# Designing a minibinder for a peptidase M26 N-terminal domain-containing protein

The target is the peptidase M26 N-terminal domain-containing protein from Halobiforma lacisalsi.

Target sequence: MIFMATEISTMDDLQAIQGDLSGDYVLTDDLDALDYDWTPIGDQFEGPFTGTFDGNGHTIDGLSLDNGTDGPAALFGLAYGCTIKNVRLHNVWFQGAYAAGLIATGQPDLVGNIEVTGRIEGEYGAGGIIARVEEPSGGGEA

Starting binder: MIRIRISIEGGYVNATVSFDDDPNKPDFSVRLDNPEDAPEKAEDAAAEFVELVKLLGLSEDDEIEVEITED

Predicted starting complex, target first:
């Protein structure tokens, strides 16, 4: 069986996940996110992240986003049925309606080996890892 | 045993989840700086981590122990 993951080695590669939210991704380098104009991966227009993100033990340093009180602020804005693992998010500064290091809103299948440091401020909810756990609803059939 | 440890150190809230079979490498580690309401933030972090562990199915055969400390 041949397993193919899309390699991420730049912030532009990371942001490009928004163009294929069901893909499998792996970091191959530490990322410097200072001054990068970040848009959280996954949203109500393109849908949630549903794929696999493997940080491979790497660090994303300096991610920041100030959406005031209106939008999500996190690495992933909306994520469901996904795997996110093995990543360190250092020196984040997230402010928004729901703010978290990893996931603003969602319900992943697997999350493991995560480190988050920084400042996180959510108007309606905040978390170190996930700000709002949102079940698919109705007993899991949604 | 799953151990959720929250510590308040000056203006920081540190939260970790560790497992007895690998206690030196926590699955989740969070350090939030300058929380104005540190005791409340510590309680929120504990609740978040309990929910996260249960959501991910990590607690089916293990007890969860929560410890909140303050320097």
């Amino acid at each position: 069986m041949i397993f193919m993951a899309t390699e991420i080695s730049t912030m532009d590669d990371l942001q490009a996940i928004q163009g294929d939210l069901s893909g499998d991704y792996v970091l191959t380098d530490d990322l410097d996110a200072l001054d990068y104009d970040w848009t959280p991966i996954g949203d109500q227009f393109e849908g949630p992240f549903t794929g696999t993100f493997d940080g491979n033990g790497h660090t994303i340093d300096g991610l920041s986003l100030d959406n005031g009180t209106d939008g999500p602020a996190a690495l992933f804005g909306l994520a469901y049925g996904c795997t996110i693992k093995n990543v360190r998010l250092h020196n984040v500064w997230f402010q928004g309606a729901y703010a978290a290091g990893l996931i603003a809103t969602g319900q992943p299948d697997l999350v493991g080996n995560i480190e988050v440091t920084g400042r996180i401020e959510g108007e309606y909810g905040a978390g170190g890892i996930i700000a709002r756990v949102e079940e698919p609803s109705g007993g899991g059939e949604a | 045993m799953i151990r959720i440890r929250i510590s308040i150190e000056g203006g920081y809230v540190n939260a970790t989840v560790s497992f007895d079979d690998d206690p030196n490498k926590p699955d989740f580690s969070v350090r939030l700086d300058n929380p104005e309401d540190a005791p409340e933030k510590a309680e929120d972090a504990a609740a978040e981590f309990v929910e996260l562990v249960k959501l991910l199915g990590l607690s089916e055969d293990d007890e969860i122990e929560v410890e909140i400390t303050e320097d």

Nothing here was measured: every structure and every effect on binding is a model's prediction.

## The binder's third strand and first helix

Problem: What happens with F28V, in the binder's third strand?

Solution: Predicted binding is weaker. F28 rests against target V111, G112, I114 and I129, whereas the mutant cannot be placed reliably. Valine may be too short for this greasy patch.

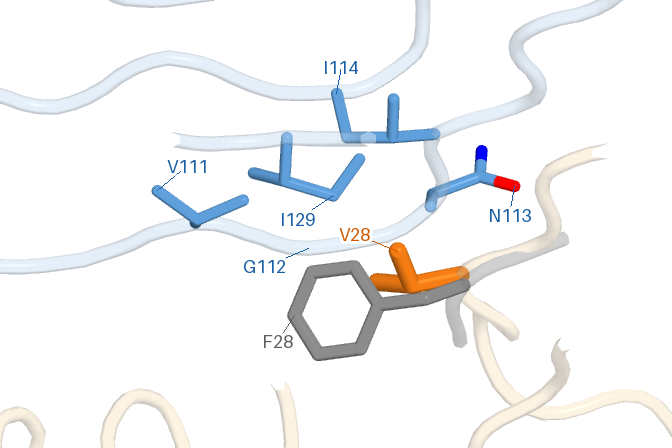
F28V near target V111, G112, I114 and I129, with the old side chain gray, the new one orange and the target blue. Here and below, any dashes link polar atoms that lie close in one sampled model; only those that persist from model to model count as bonds in the text.

Problem: How does D27R+R31E+L55T fare?

Solution: It is a poorer predicted binder. Strand positions 27 and 31 keep their backbone hydrogen bonds to the target despite the reversed charges. In the helix, T55 still meets target V133 but loses Q107. No replacement can be singled out.

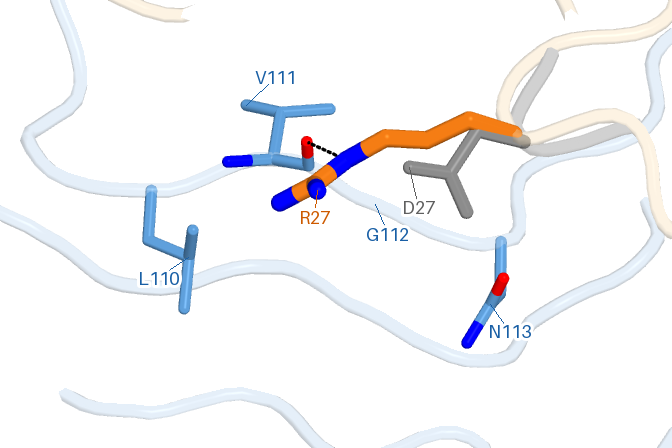
D27R beside target L110, V111, G112 and N113.

Problem: What does F49E do in the helix?

Solution: It brings a large predicted loss. F49 lies against target I129, and with glutamate no dependable complex emerges. A charge probably suits this hydrophobic spot badly.

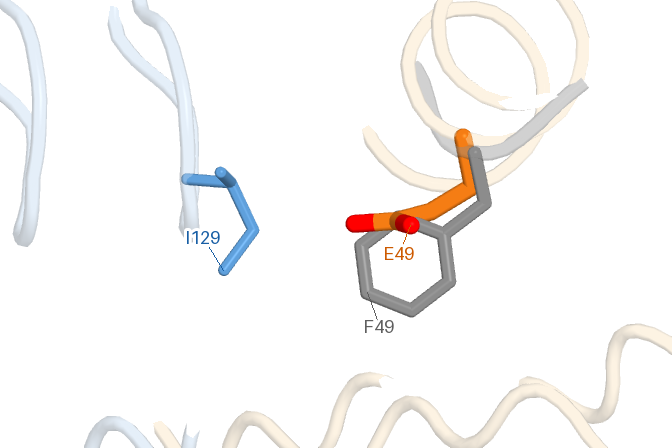
F49E with target I129.

Problem: What follows from F28P+L32V+D33E, all in the strand?

Solution: The calculation strongly disfavors the mutant, and its position is uncertain. Originally, L32 touches target I120 and D33 pairs with the G118 backbone. Proline could distort the strand, though its effect is not isolated.

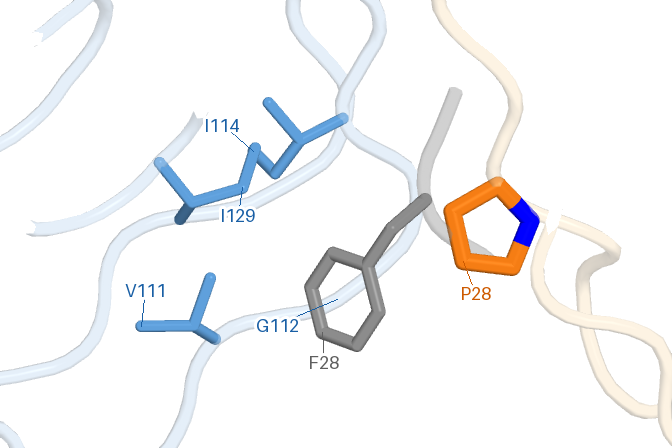
F28P near target V111, G112, I114 and I129, overlaid on the earlier design's pose.

Problem: And E48D+L52Y+L55F, along the helix?

Solution: Predicted binding is much weaker, with no trustworthy pose. E48 normally hydrogen-bonds to the backbone of target G128, I129 and I130, while L52 covers those isoleucines. A shorter acid or the bulkier rings could upset this fit.

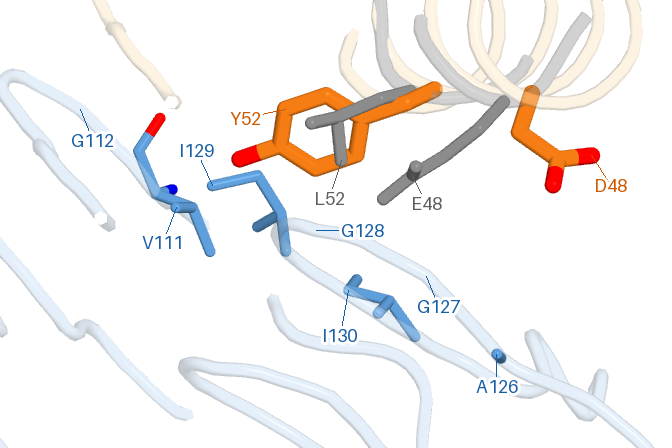
E48D and L52Y around target G127 to I130, overlaid on the earlier design's pose.

## Along the paired strand

Problem: What is the effect of F28I?

Solution: This is a predicted gain, and the mutant becomes the running best. Of phenylalanine's target partners, I28 keeps only I129, and binder S29 loses target E115, so the contacts do not explain it. Isoleucine may combine a liking for strands with reach that valine lacks.

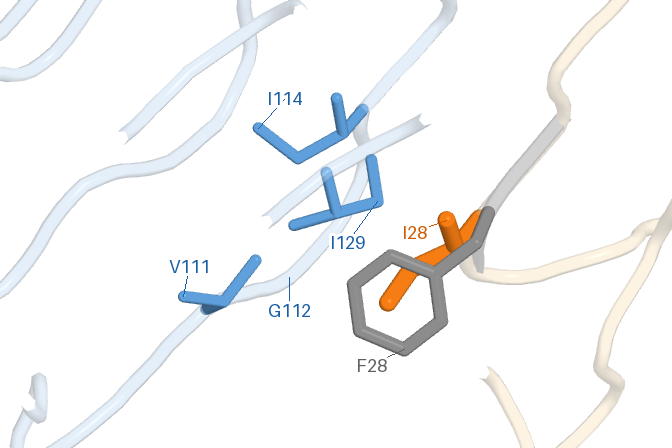
F28I among target V111, G112, I114 and I129.

Problem: How does I28H+R31G+D33S compare with the running best?

Solution: It is a far poorer predicted binder and cannot be positioned with confidence. Histidine puts a polar ring where I28 met target I129, and glycine may loosen the strand that pairs with V116 and G118. Their separate effects are unknown.

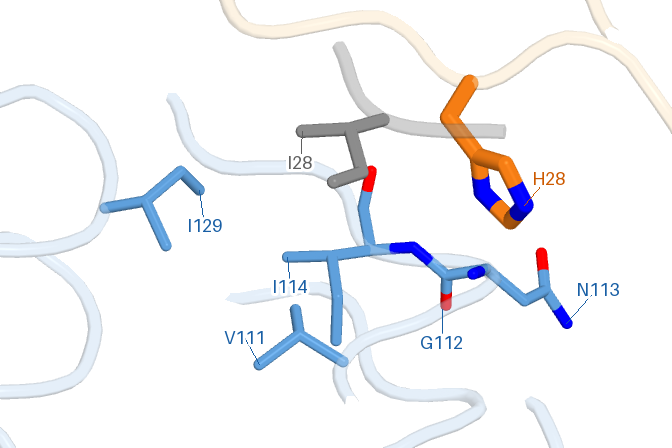
I28H near target V111, I114 and I129, overlaid on the earlier design's pose.

Problem: What about R31K, which preserves the charge?

Solution: The calculation disfavors it. K31 keeps the backbone bonds to target V116 and G118 but no longer leans on T117. New contacts, from binder V30 to V116 and binder L56 to V111, apparently do not compensate.

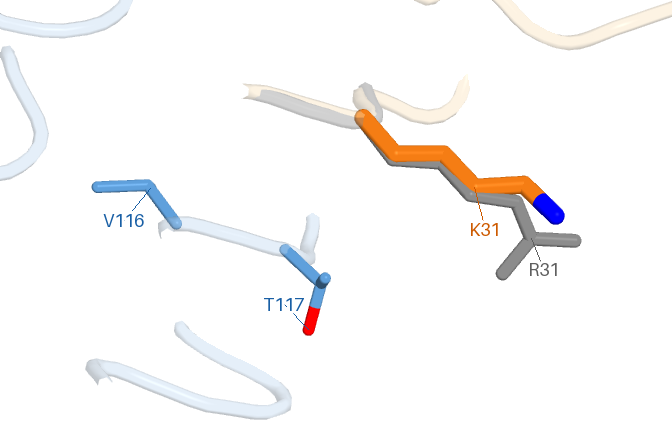
R31K beside target V116 and T117.

## The target's G127 to I130 stretch and the nearby strand

Problem: What does E48S do in the binder's helix?

Solution: Predicted binding weakens, although binder V30 picks up target V116. Serine only grazes target G127 and I130, and the hydrogen bonds to the G128 to I130 backbone disappear. It is probably too short to make them.

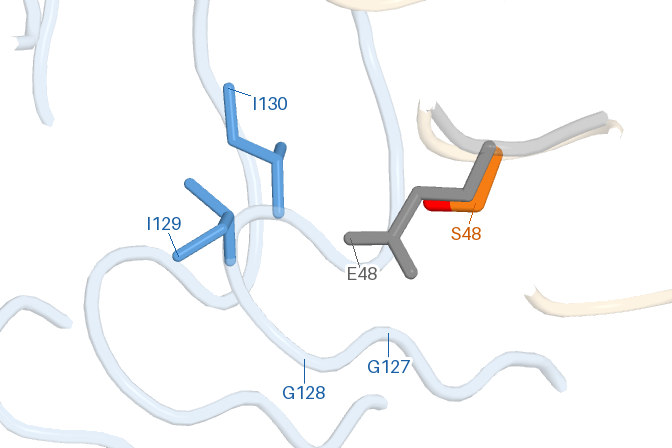
E48S facing target G127 to I130.

Problem: How does R31Q+L32I+E51K turn out?

Solution: The predicted loss is large. Q31 and I32 keep their predecessors' target partners, K51 gives up only a faint touch on V133, and binder L56 gains V111. These small shifts leave the result unexplained.

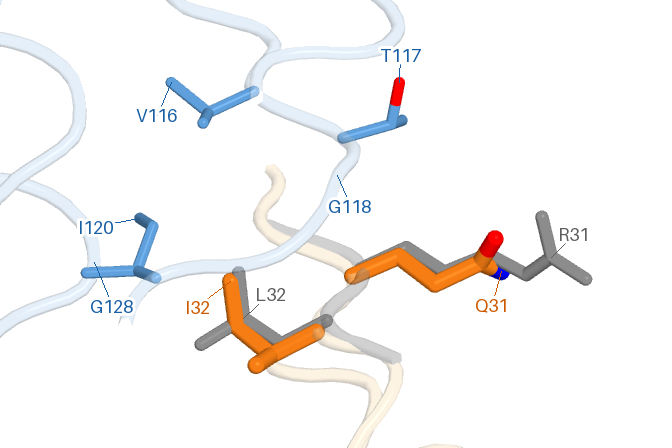
R31Q and L32I near target V116, T117, G118 and I120.

Problem: What does L32I do alone?

Solution: Predicted binding is much weaker, so this replacement could account for the previous result. I32 still meets target I120, and binder P26 gains G112. The contacts offer no reason, but branching next to the backbone may fit poorly here.

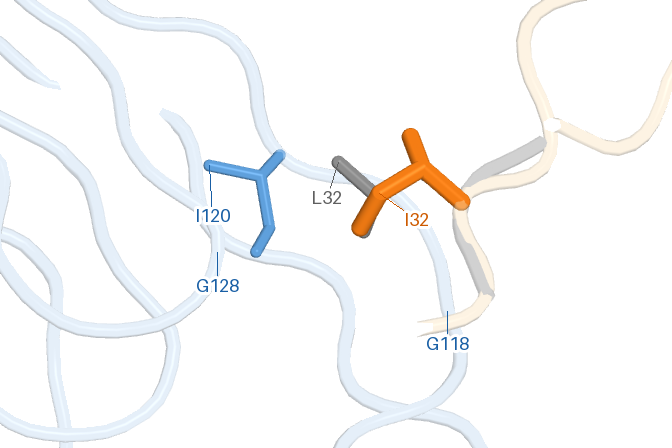
L32I with target G118, I120 and G128.

Problem: What happens with E48F?

Solution: It is strongly disfavored by the calculation, which finds no reliable pose. A phenyl ring cannot make glutamate's hydrogen bonds to target G128, I129 and I130, and may also crowd them.

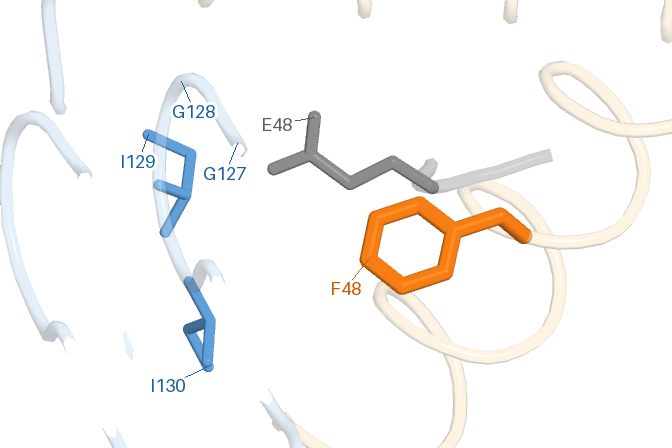
E48F beside target G127 to I130.

Problem: What comes of I28N+S29K+E48D?

Solution: The mutant is a much poorer predicted binder, of uncertain placement. It makes the side chain against target I129 polar, enlarges a residue paired with I114 and V116, and shortens the helix's acid. Any of these might contribute.

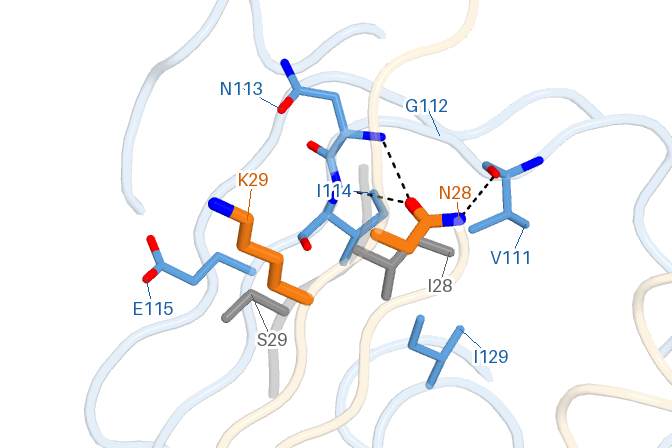
I28N and S29K near target I114, E115 and I129.

## The helix and the far end of the strand

Problem: What does D44N, in the helix, change?

Solution: Predicted binding is stronger, and this mutant, which retains F28I, is the new running best. Neither residue at 44 touches the target consistently, but binder D27 and D33 settle against target G112 and G118. Removing a negative charge may help against this acidic target.

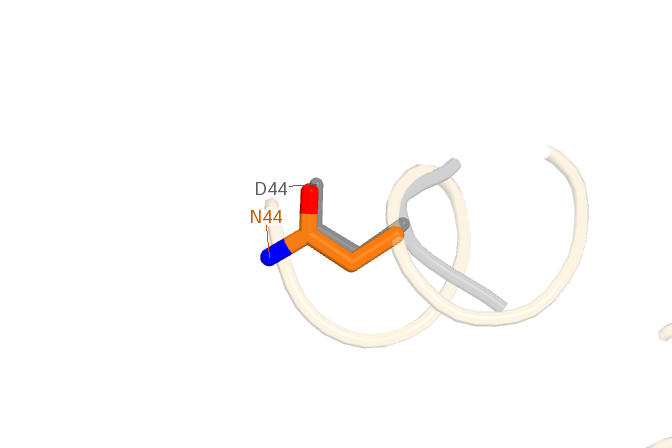
D44N, with no target residue close enough to draw.

Problem: What does E48D do by itself?

Solution: It causes a large predicted loss and leaves no credible pose. Since the charge is unchanged, length probably matters: aspartate may struggle to reach the target's G128 to I130 backbone without shifting the helix.

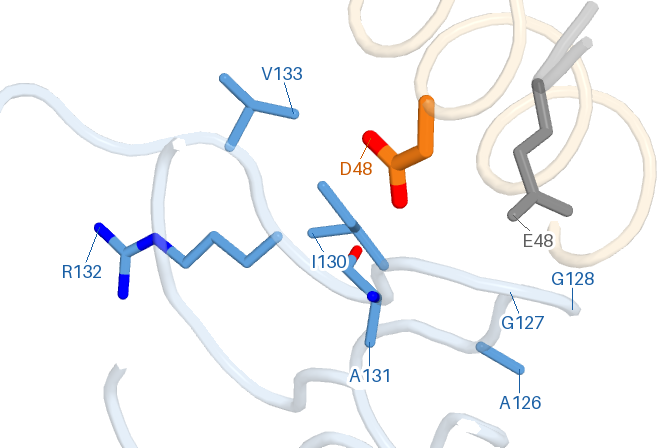
E48D near target G127, G128 and I130.

Problem: How does D33E fare at the strand's end?

Solution: Predicted binding is far weaker. E33 keeps the backbone bond and contact with target G118 but loses R119. The longer side chain may sit less well there, though this seems a small change for such a drop.

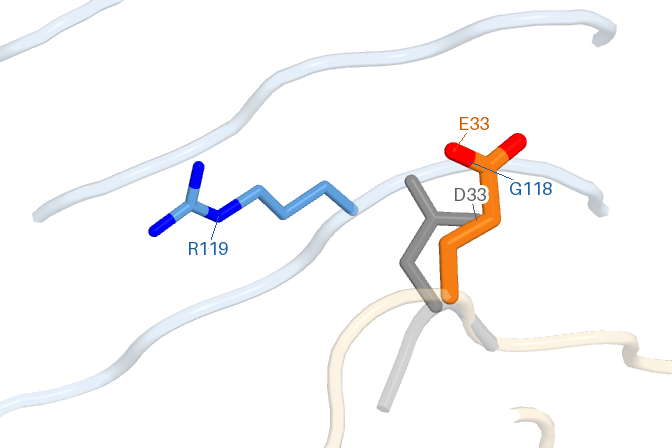
D33E with target G118 and R119.

Problem: What results from N34Q+K41M+A45L, in a loop and the helix?

Solution: The calculation favors it, making it the running best. Q34 and M41 brush target I120, and L45 brushes G128. Lost are K41's salt bridge with target E121, binder D27's contact with G112 and one of its bonds to N113, and binder I28's touch on I114. Extra hydrophobic cover might help, but the contacts neither settle this nor credit any one replacement.

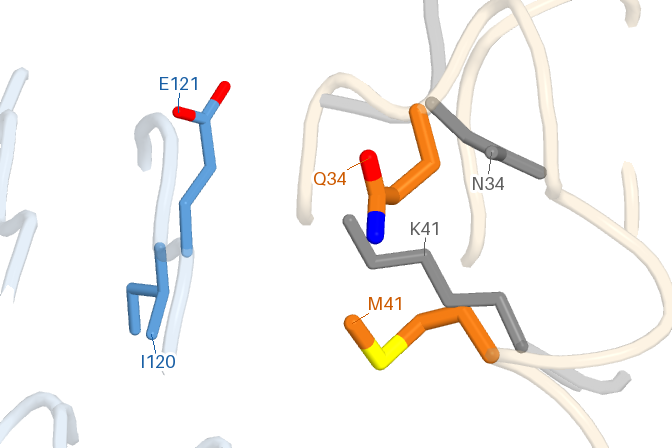
K41M and N34Q near target I120 and E121.

Problem: What about E43K+E48D+L56M?

Solution: This is a far poorer predicted binder. K43 stays clear of the target, and M56 adds V111 to its L110 contact. D48 does hydrogen-bond to the target backbone here, but trades side contacts with G127 and I129 for I130. Given its earlier solo result, E48D is the likeliest cause.

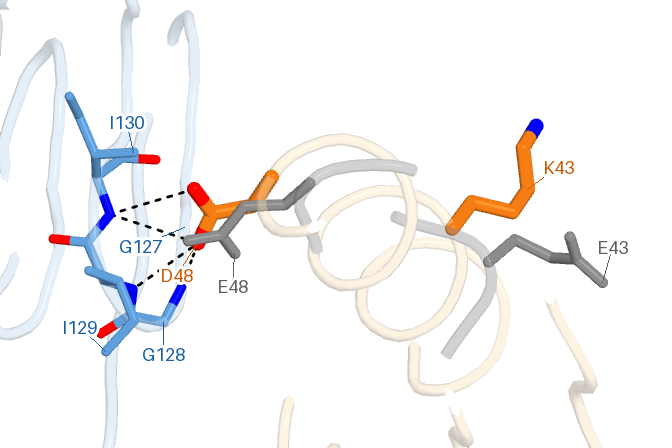
E48D and E43K, shown with target G127 to I130.

## The whole interface

The best design carries F28I+N34Q+K41M+D44N+A45L. It is a far better predicted binder than the start, with a confidently modelled interface.

Final binder: MIRIRISIEGGYVNATVSFDDDPNKPDISVRLDQPEDAPEMAENLAAEFVELVKLLGLSEDDEIEVEITED

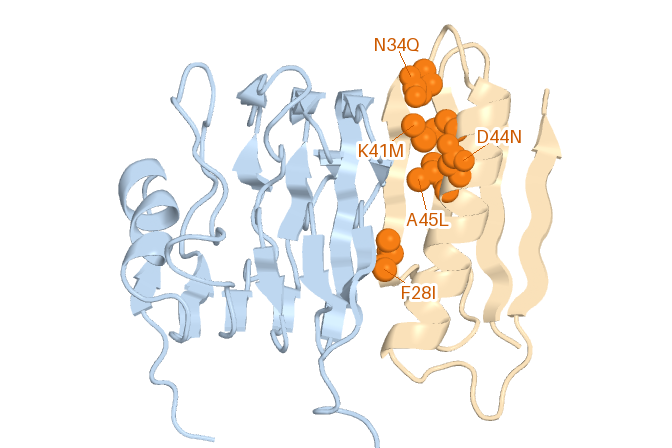
The final complex, with the target pale blue, the binder pale orange and the changed side chains as orange spheres.

The predictions favor a binder whose strand, D27 to D33, pairs with the backbone of target N113, I114, V116 and G118. Side chains matter along it too: isoleucine at 28 over phenylalanine or valine, arginine at 31 over lysine, leucine at 32 against target I120, and aspartate at 33 over glutamate.

On the helix, they favor glutamate at 48, bonded to the target's G128 to I130 backbone. Binder I28, V30 and L52 give target I129 a hydrophobic surround, while L55 meets Q107 and P108, and L56 meets L110. Neutral asparagine is preferred at 44, and Q34, M41 and L45 are supported only as a set.

The calculations argue against glutamate at 49, against serine, aspartate or phenylalanine at 48, and against assuming that a similar side chain will do, as L32I and D33E show.